Nanobody variants against a ubiquitin-like domain-containing protein

The target is a ubiquitin-like domain-containing protein from Brassicaceae.

Target sequence, possibly a single domain of the protein: MQIIVKNMENRNVSLIVRGSTTIENLKAMIEDSEGVPVQMQRLIFSGKQLQDGHTLSHYSIQSGSYIHLVIRLVGGF

Starting nanobody, numbered sequentially along the chain: QVQLQESGGGLVQAGGSLRLSCAASGSISNAVRLGWYRQAPGKQRELVAHSLLGIHTYYADSVKGRFTISRDNAKNTVYLQMNSLKPEDTAVYYCNAVFRAGEYEYESYWGQGTQVTVSS

Predicted structure:
Amino acid sequence: MQIIVKNMENRNVSLIVRGSTTIENLKAMIEDSEGVPVQMQRLIFSGKQLQDGHTLSHYSIQSGSYIHLVIRLVGGF
Amino acid sequence: QVQLQESGGGLVQAGGSLRLSCAASGSISNAVRLGWYRQAPGKQRELVAHSLLGIHTYYADSVKGRFTISRDNAKNTVYLQMNSLKPEDTAVYYCNAVFRAGEYEYESYWGQGTQVTVSS
Repeated sequence: MQIIVKNMENRNVSLIVRGSTTIENLKAMIEDSEGVPVQMQRLIFSGKQLQDGHTLSHYSIQSGSYIHLVIRLVGGF
Repeated sequence: QVQLQESGGGLVQAGGSLRLSCAASGSISNAVRLGWYRQAPGKQRELVAHSLLGIHTYYADSVKGRFTISRDNAKNTVYLQMNSLKPEDTAVYYCNAVFRAGEYEYESYWGQGTQVTVSS
């Protein structure tokens, strides 16, 4: 299925995934395409932050779903 | 609003070096991301390097060990040092700056680009 990640440039990035795809694997795919380290990623779907250890199916993510990529602030920089 | 202007491009022989500069019209110290992209003729624009929150740096595999991104916050300028240049590095290079605009929102600014041509 195809999902859409809205990146920091406000551009839609299309990714091919499965309902069985884990959140940690999705973050790895985004790191490869966007250059954002997994530990700095927050993924937001319908106002909820996606947690590692779950699948896309767990969050009812379907084809055409929009996910926001947000950068996690790490300390007081 | 921030305006970005790249400079430092030009024609250089393979194995040579260039330093690109990106002058910003305002402060870049609060940028979430500062980045360099390039677009070769007939190809998609690709990410070359970026700095996230000033604490993480990314380089595309094709430029690792040869290119270095840096910044001077006092001059509101981002740099790309390009060493050991190859003909494959020939492209228009674009500067990008991203700022937080809301909880899940960003504002992204782009320069007009500077041409880099590497001859064999």

All structures and binding changes described here are computed rather than measured, and reflect how favorable each variant's interface is predicted to be.

Variant 1. R33K, in the binder's CDR1, makes predicted binding stronger than that of the starting design. Arginine lies against target M8 and forms a salt bridge with target E9; lysine keeps the bridge and packs against E9 instead. Nearby, binder L52 takes over from V32 in contacting target I71. The shorter cation may fit better beside the glutamate, and this variant becomes the running best.

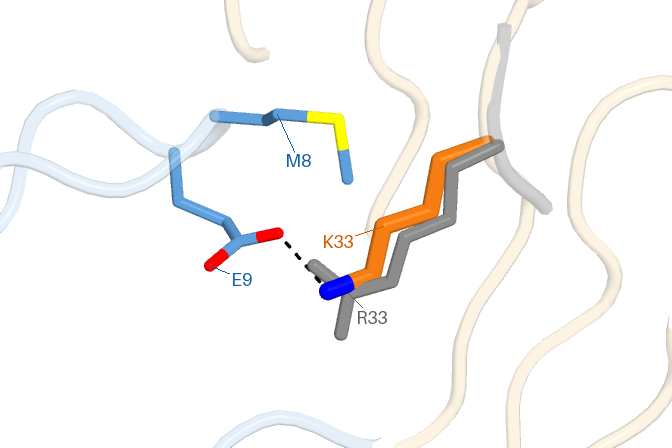
R33K beside target M8 and E9, with the old side chain in gray, the new one in orange and target residues in blue. These views use one predicted model apiece and draw its polar contacts as dashes; the text counts only contacts that most of the models share.

Variant 2. With S108E in CDR3, predicted affinity falls sharply. Glutamate touches target E9 as serine does, but binder K33 and W110 both stop packing against that residue. Repulsion between neighboring carboxylates is a plausible cause, perhaps compounded by the larger side chain. S108 stays.

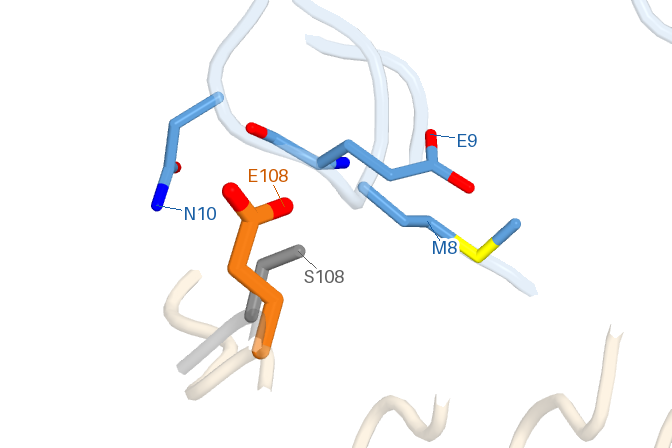
S108E with target M8, E9 and N10.

Variant 3. K33L, in CDR1, gives much weaker predicted binding than the running best. Leucine only grazes target M8, and both the salt bridge and the packing with target E9 disappear. Since no other contact changes, the result suggests that the charge pair matters greatly here. Lysine is retained.

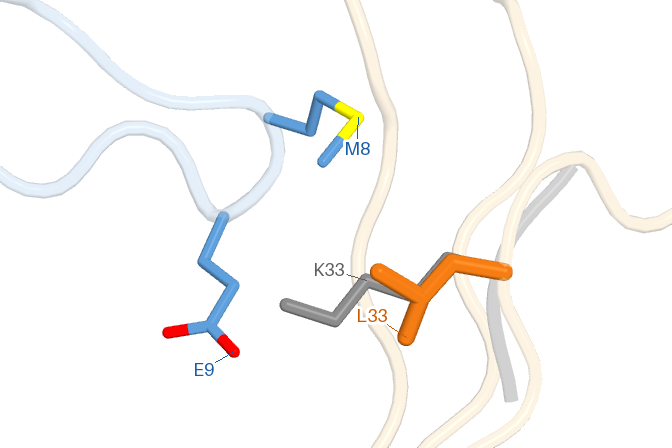
K33L near target M8 and E9.

Variant 4. Predicted affinity falls with the CDR3 substitution Y106M. Tyrosine rests on target M8 and V70, hydrogen-bonds to the backbone of target I71, and makes a backbone hydrogen bond with target N10. Methionine preserves only the V70 contact, and packing is also lost between binder K33 and target E9, and between binder Y104 and target V70. A flexible, nonpolar chain seems a poor replacement for the phenol ring, and Y106 remains.

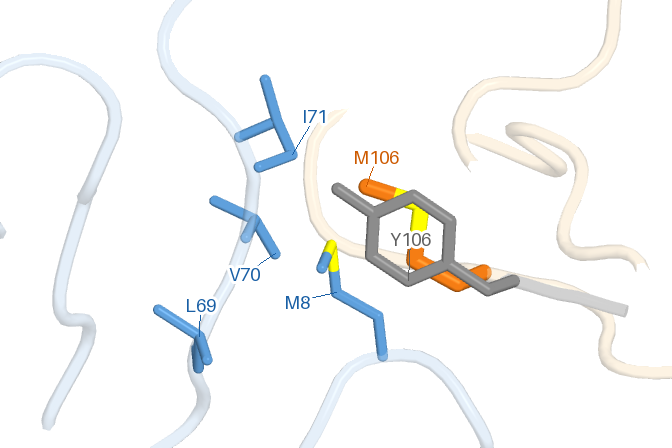
Y106M alongside target M8, L69, V70 and I71.

Variant 5. I55F/S108Y changes CDR2 and CDR3 together, and predicted binding is weaker. Binder I55 lies against target M40, whereas phenylalanine finds no lasting partner. Y108 reaches target N10 as well as E9, but binder Y106 loses its backbone hydrogen bond to N10. Either ring could be too bulky for its site; their effects cannot be separated, and neither is kept.

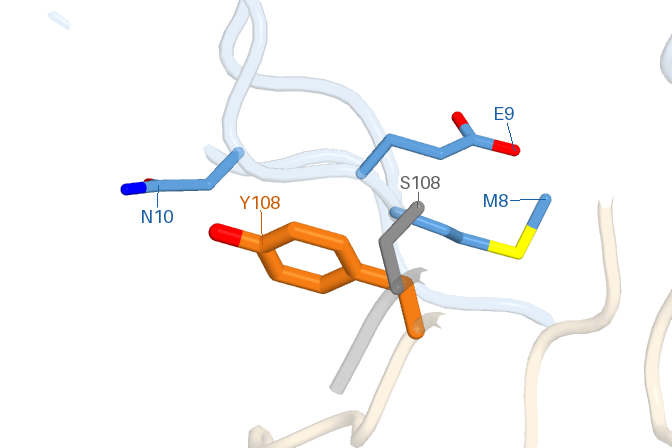
S108Y with target M8, E9 and N10.

Variant 6. Y104N, in CDR3, leaves predicted affinity about the same. Tyrosine covers target I44 and V70, hydrophobic residues on the strands, while the smaller asparagine reaches only V70. The ring and its contact with I44 therefore appear dispensable. The running best does not change.

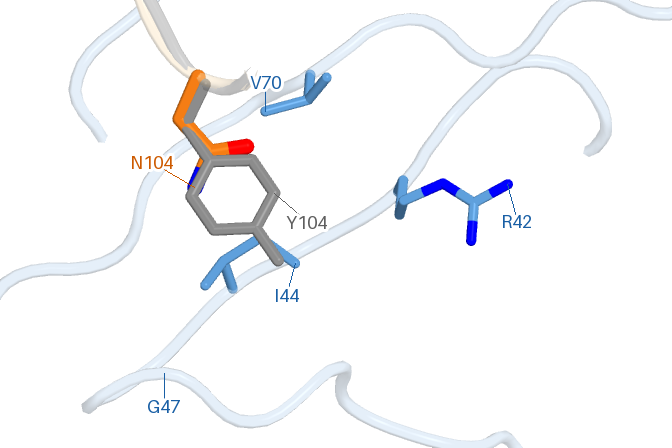
Y104N near target R42, I44, G47 and V70.

Variant 7. For L52P/E103F, in CDR2 and CDR3, predicted binding is far weaker. In the running best, L52 sits against the hydrophobic target residues V36, M40 and I71, while E103 only brushes target V70. The variant cannot be placed reliably on the target, so its contacts are unknown. Proline may remove useful packing and distort the loop, but its effect is not isolated. The pair is discarded.

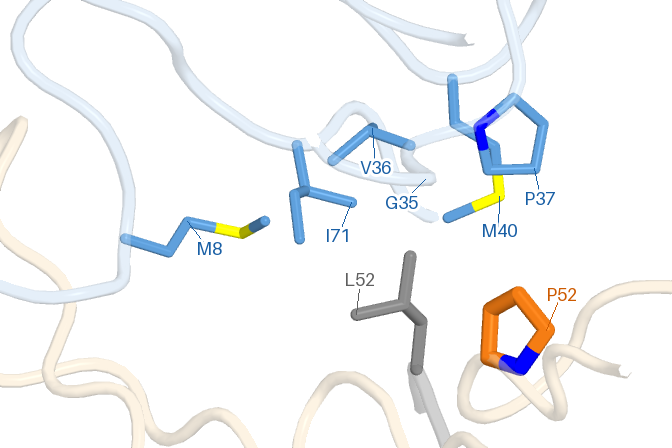
L52P among target M8, V36, P37, M40 and I71.

Variant 8. Y58P, in CDR2, brings a steep fall in predicted affinity. Tyrosine lies against target G35, a loop residue with no side chain to keep a ring from its backbone. The proline variant has no dependable modelled binding arrangement. Loss of the ring, a constrained binder backbone or both could be responsible, and Y58 stays.

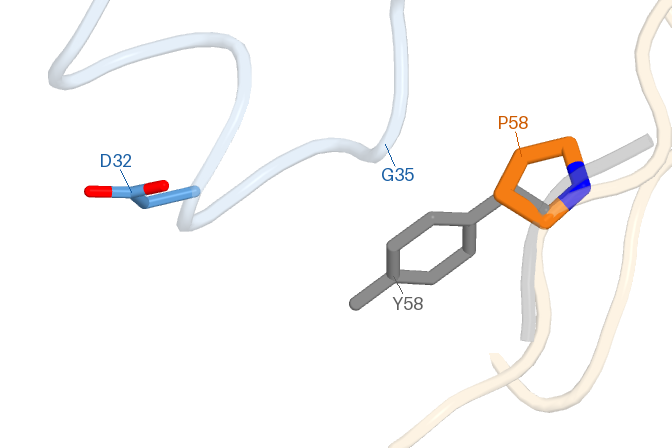
Y58P beside target D32 and G35.

Variant 9. With K33Y/I55W, in CDR1 and CDR2, predicted binding is much weaker. Large aromatics replace the lysine that pairs with target E9 and the isoleucine that touches target M40, and the resulting complex is too uncertain to interpret. Losing the charge would fit the result for K33L, although tryptophan may add a penalty of its own. Neither substitution is carried forward.

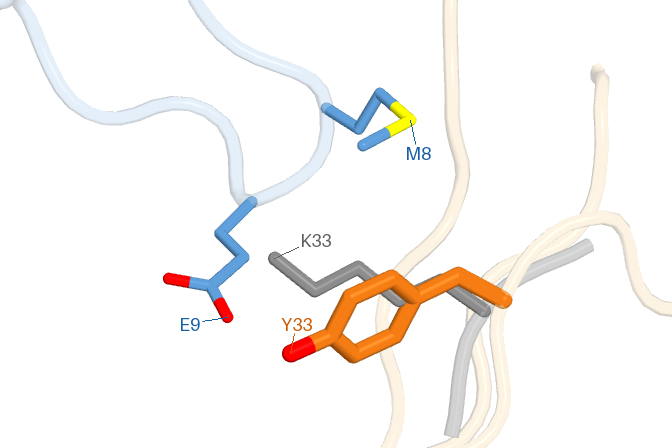
K33Y near target M8 and E9.

Variant 10. Predicted binding is essentially unchanged by Y104W in CDR3. Tryptophan retains the contacts with target I44 and V70 and extends to target G47. Taken with Y104N, this suggests a tolerant position where covering more surface does not in itself help. The running best keeps its tyrosine.

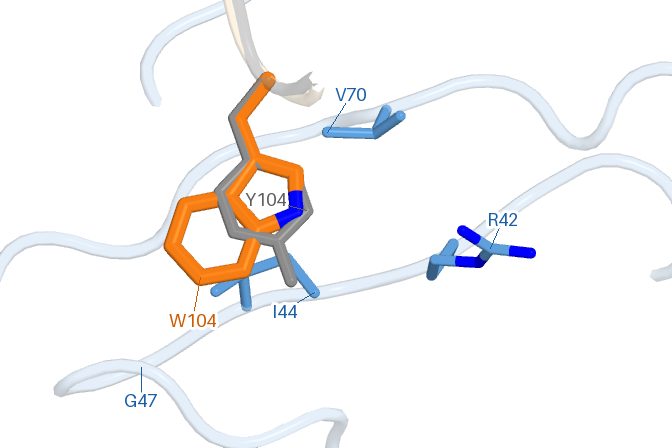
Y104W with target R42, I44, G47 and V70.

Variant 11. L52S/L53Y alters adjacent CDR2 residues, and predicted affinity falls a long way. Both leucines contact target M40 and I71, and L52 also meets target V36. No trustworthy placement emerges for the variant. A small polar residue beside a bulky aromatic probably matches this nonpolar patch poorly, though the loss cannot be assigned to either alone. Both leucines remain.

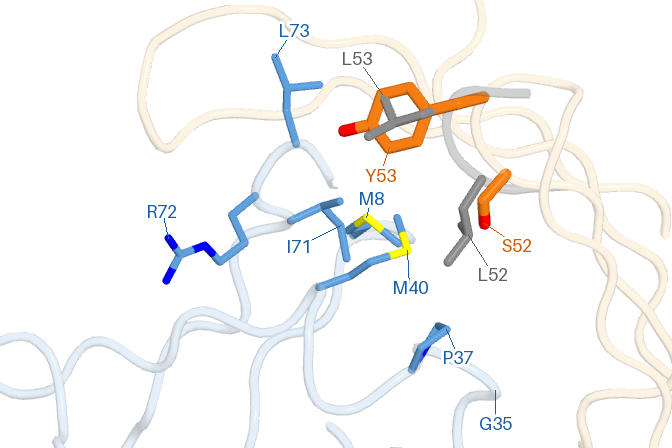
L52S/L53Y among target M8, P37, M40, I71 and L73.

Variant 12. Y106L, in CDR3, weakens predicted binding. Leucine preserves the packing with target M8 and V70 but loses the hydrogen bonds to target N10 and I71. Binder K33 also shifts its packing from target E9 to M8, and binder Y104 leaves target V70. As with methionine, hydrophobic contact alone seems insufficient, so Y106 is retained.

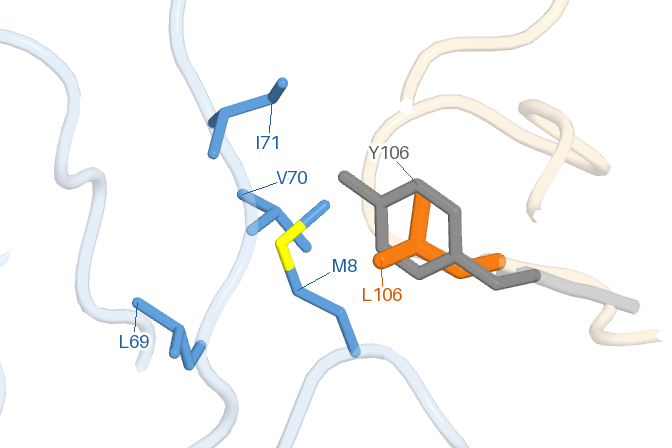
Y106L alongside target M8, L69, V70 and I71.

Variant 13. Predicted affinity holds steady with Y58F in CDR2. Phenylalanine rests on target G35 just as tyrosine does, which implies that the hydroxyl contributes little. The contrast with proline points to the ring, or the backbone shape it allows, as the useful feature. The running best stays as it is.

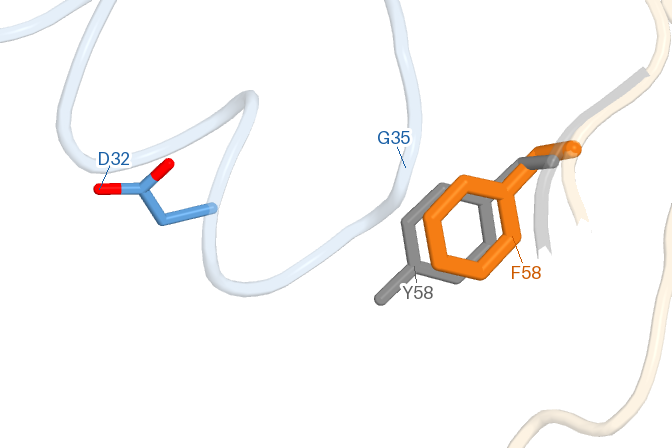
Y58F beside target D32 and G35.

Variant 14. H56Y/Y104I changes CDR2 and CDR3 together, and predicted binding is stronger. Y56 keeps histidine's contacts with target P37 and M40, while I104 keeps target I44 and V70 and adds H68. A larger ring may cover the proline and methionine better, and a branched aliphatic chain may suit the strand surface, but neither substitution is tested alone. Both join R33K in the running best.

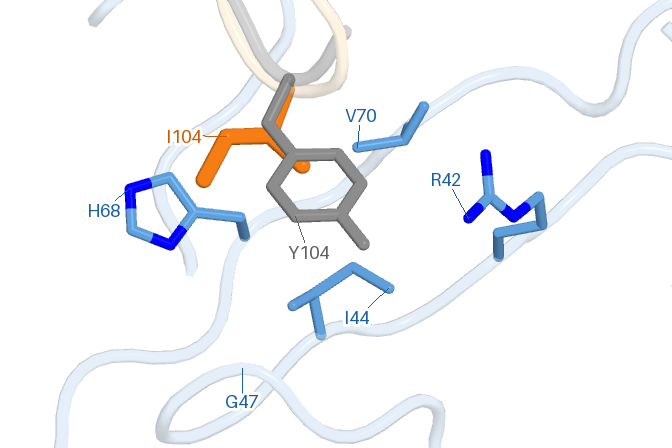
Y104I near target I44, H68 and V70.

Variant 15. With R100Q in CDR3, predicted affinity rises. Arginine hydrogen-bonds to the backbone of target I71 and lies against target L73, whereas glutamine has no persistent contact with the target. The contacts do not explain the gain. R100Q is carried forward into the running best.

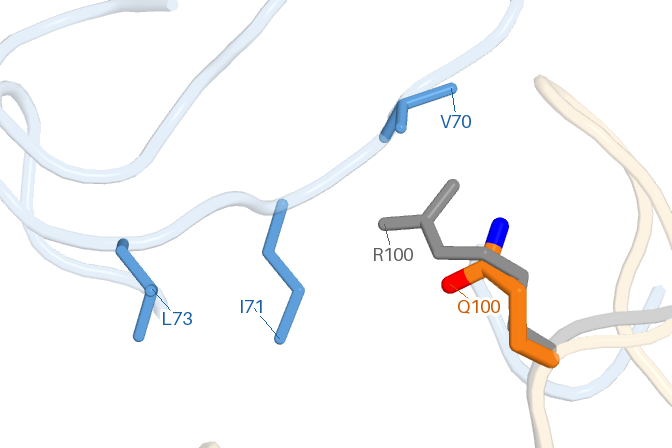
R100Q with target V70, I71 and L73.

Variant 16. N96D, in CDR3, makes no appreciable difference to predicted binding. Asparagine scarcely reaches target E9; aspartate packs against it and brings like charges close together. Meanwhile, binder K33 gains packing with target M8 and E9, and binder V98 with E9. These additions may offset the repulsion, but the substitution is not adopted.

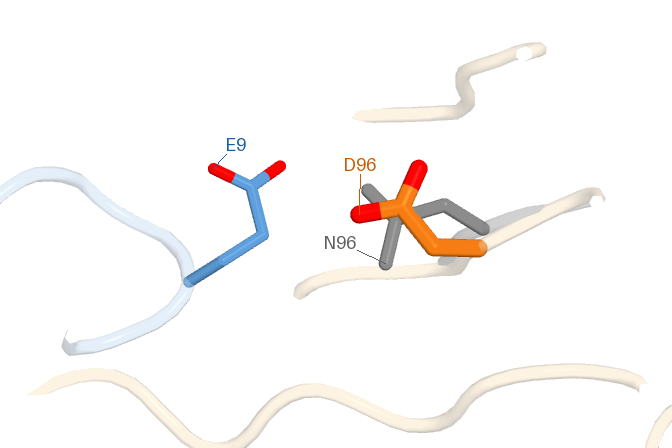
N96D beside target E9.

Variant 17. N96R, at the same CDR3 position, makes predicted binding far weaker. Arginine packs against target E9 and forms a salt bridge with it, and binder I104 picks up contact with target I44. However, binder S108 and W110 both lose contact with E9. The long side chain may crowd a glutamate already paired with binder K33, costing more than another salt bridge returns. N96 stays.

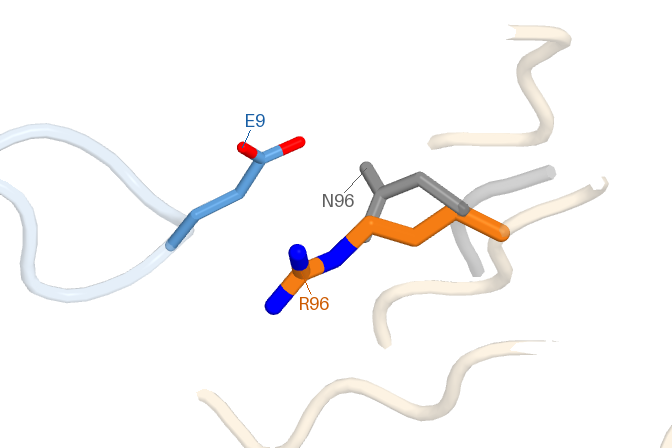
N96R beside target E9.

Variant 18. Predicted affinity falls steeply with H50Y/V98F, in CDR2 and CDR3. Binder H50 touches target G35 and hydrogen-bonds to its backbone, while binder V98 meets target M8. The variant's position on the target is too uncertain to give new contacts. Both replacements are larger, so crowding at one or both sites is plausible. The pair is dropped.

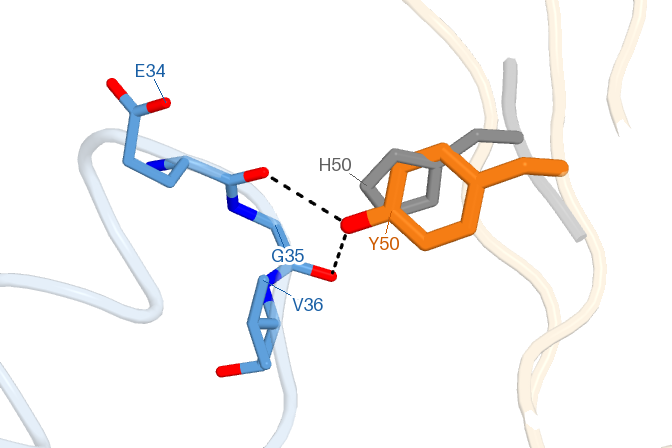
H50Y near target E34, G35 and V36.

Variant 19. Y56E, in CDR2, gives weaker predicted binding. Glutamate touches the same target residues as tyrosine, P37 and M40, so the contacts alone do not account for the loss. A charged carboxylate is probably a poorer partner than an aromatic ring for these nonpolar side chains. Y56 is retained.

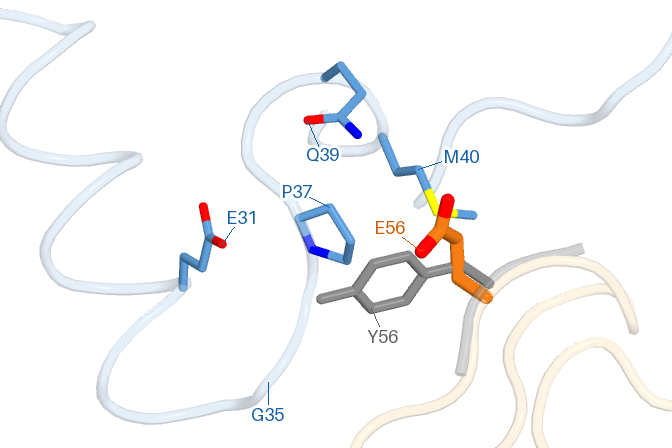
Y56E with target E31, G35, P37, Q39 and M40.

The best design overall is variant 15, which carries R33K/H56Y/R100Q/Y104I. Its predicted binding is much stronger than that of the starting nanobody, and its interface is modelled with confidence.

Final sequence: QVQLQESGGGLVQAGGSLRLSCAASGSISNAVKLGWYRQAPGKQRELVAHSLLGIYTYYADSVKGRFTISRDNAKNTVYLQMNSLKPEDTAVYYCNAVFQAGEIEYESYWGQGTQVTVSS

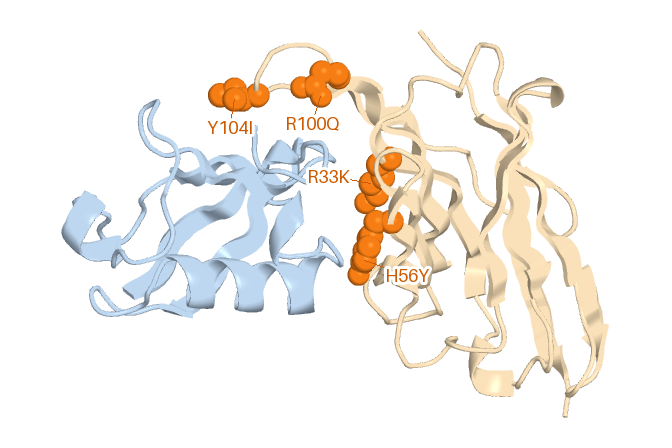
The final complex, with the target in pale blue, the binder in pale orange and the side chains of R33K/H56Y/R100Q/Y104I as orange spheres.

The predictions favor a binder that surrounds target E9 with a well-placed positive charge and leaves its neighbors undisturbed. Lysine at binder position 33 supplies the salt bridge and is preferred to arginine. Framework Y37 adds a hydrogen bond, and S108 and framework W110 provide packing. Changes to avoid here are removing the charge at 33, placing glutamate at 108 and introducing arginine at 96.

In CDR2, the predictions favor aliphatic side chains at binder positions 52, 53 and 55, which together cover target V36, M40, I71 and L73. An aromatic residue at 56 suits target P37 and M40 better than an acidic one. Target G35 is met by the hydrogen-bonding H50 and by either tyrosine or phenylalanine at 58, where proline fares badly. Variants with proline or serine at 52, or larger aromatics at 50, 53 or 55, also fare poorly, although each carries a second substitution.

In CDR3, the predictions favor tyrosine at 106, which combines packing against target M8 and V70 with hydrogen bonds that leucine and methionine fail to keep. Binder V98 supplies a compact contact with target M8, and the one paired variant that enlarges it is disfavored. Position 104 accepts varied side chains, with isoleucine in the best design, while position 100 does better with glutamine than arginine despite making less contact with the target.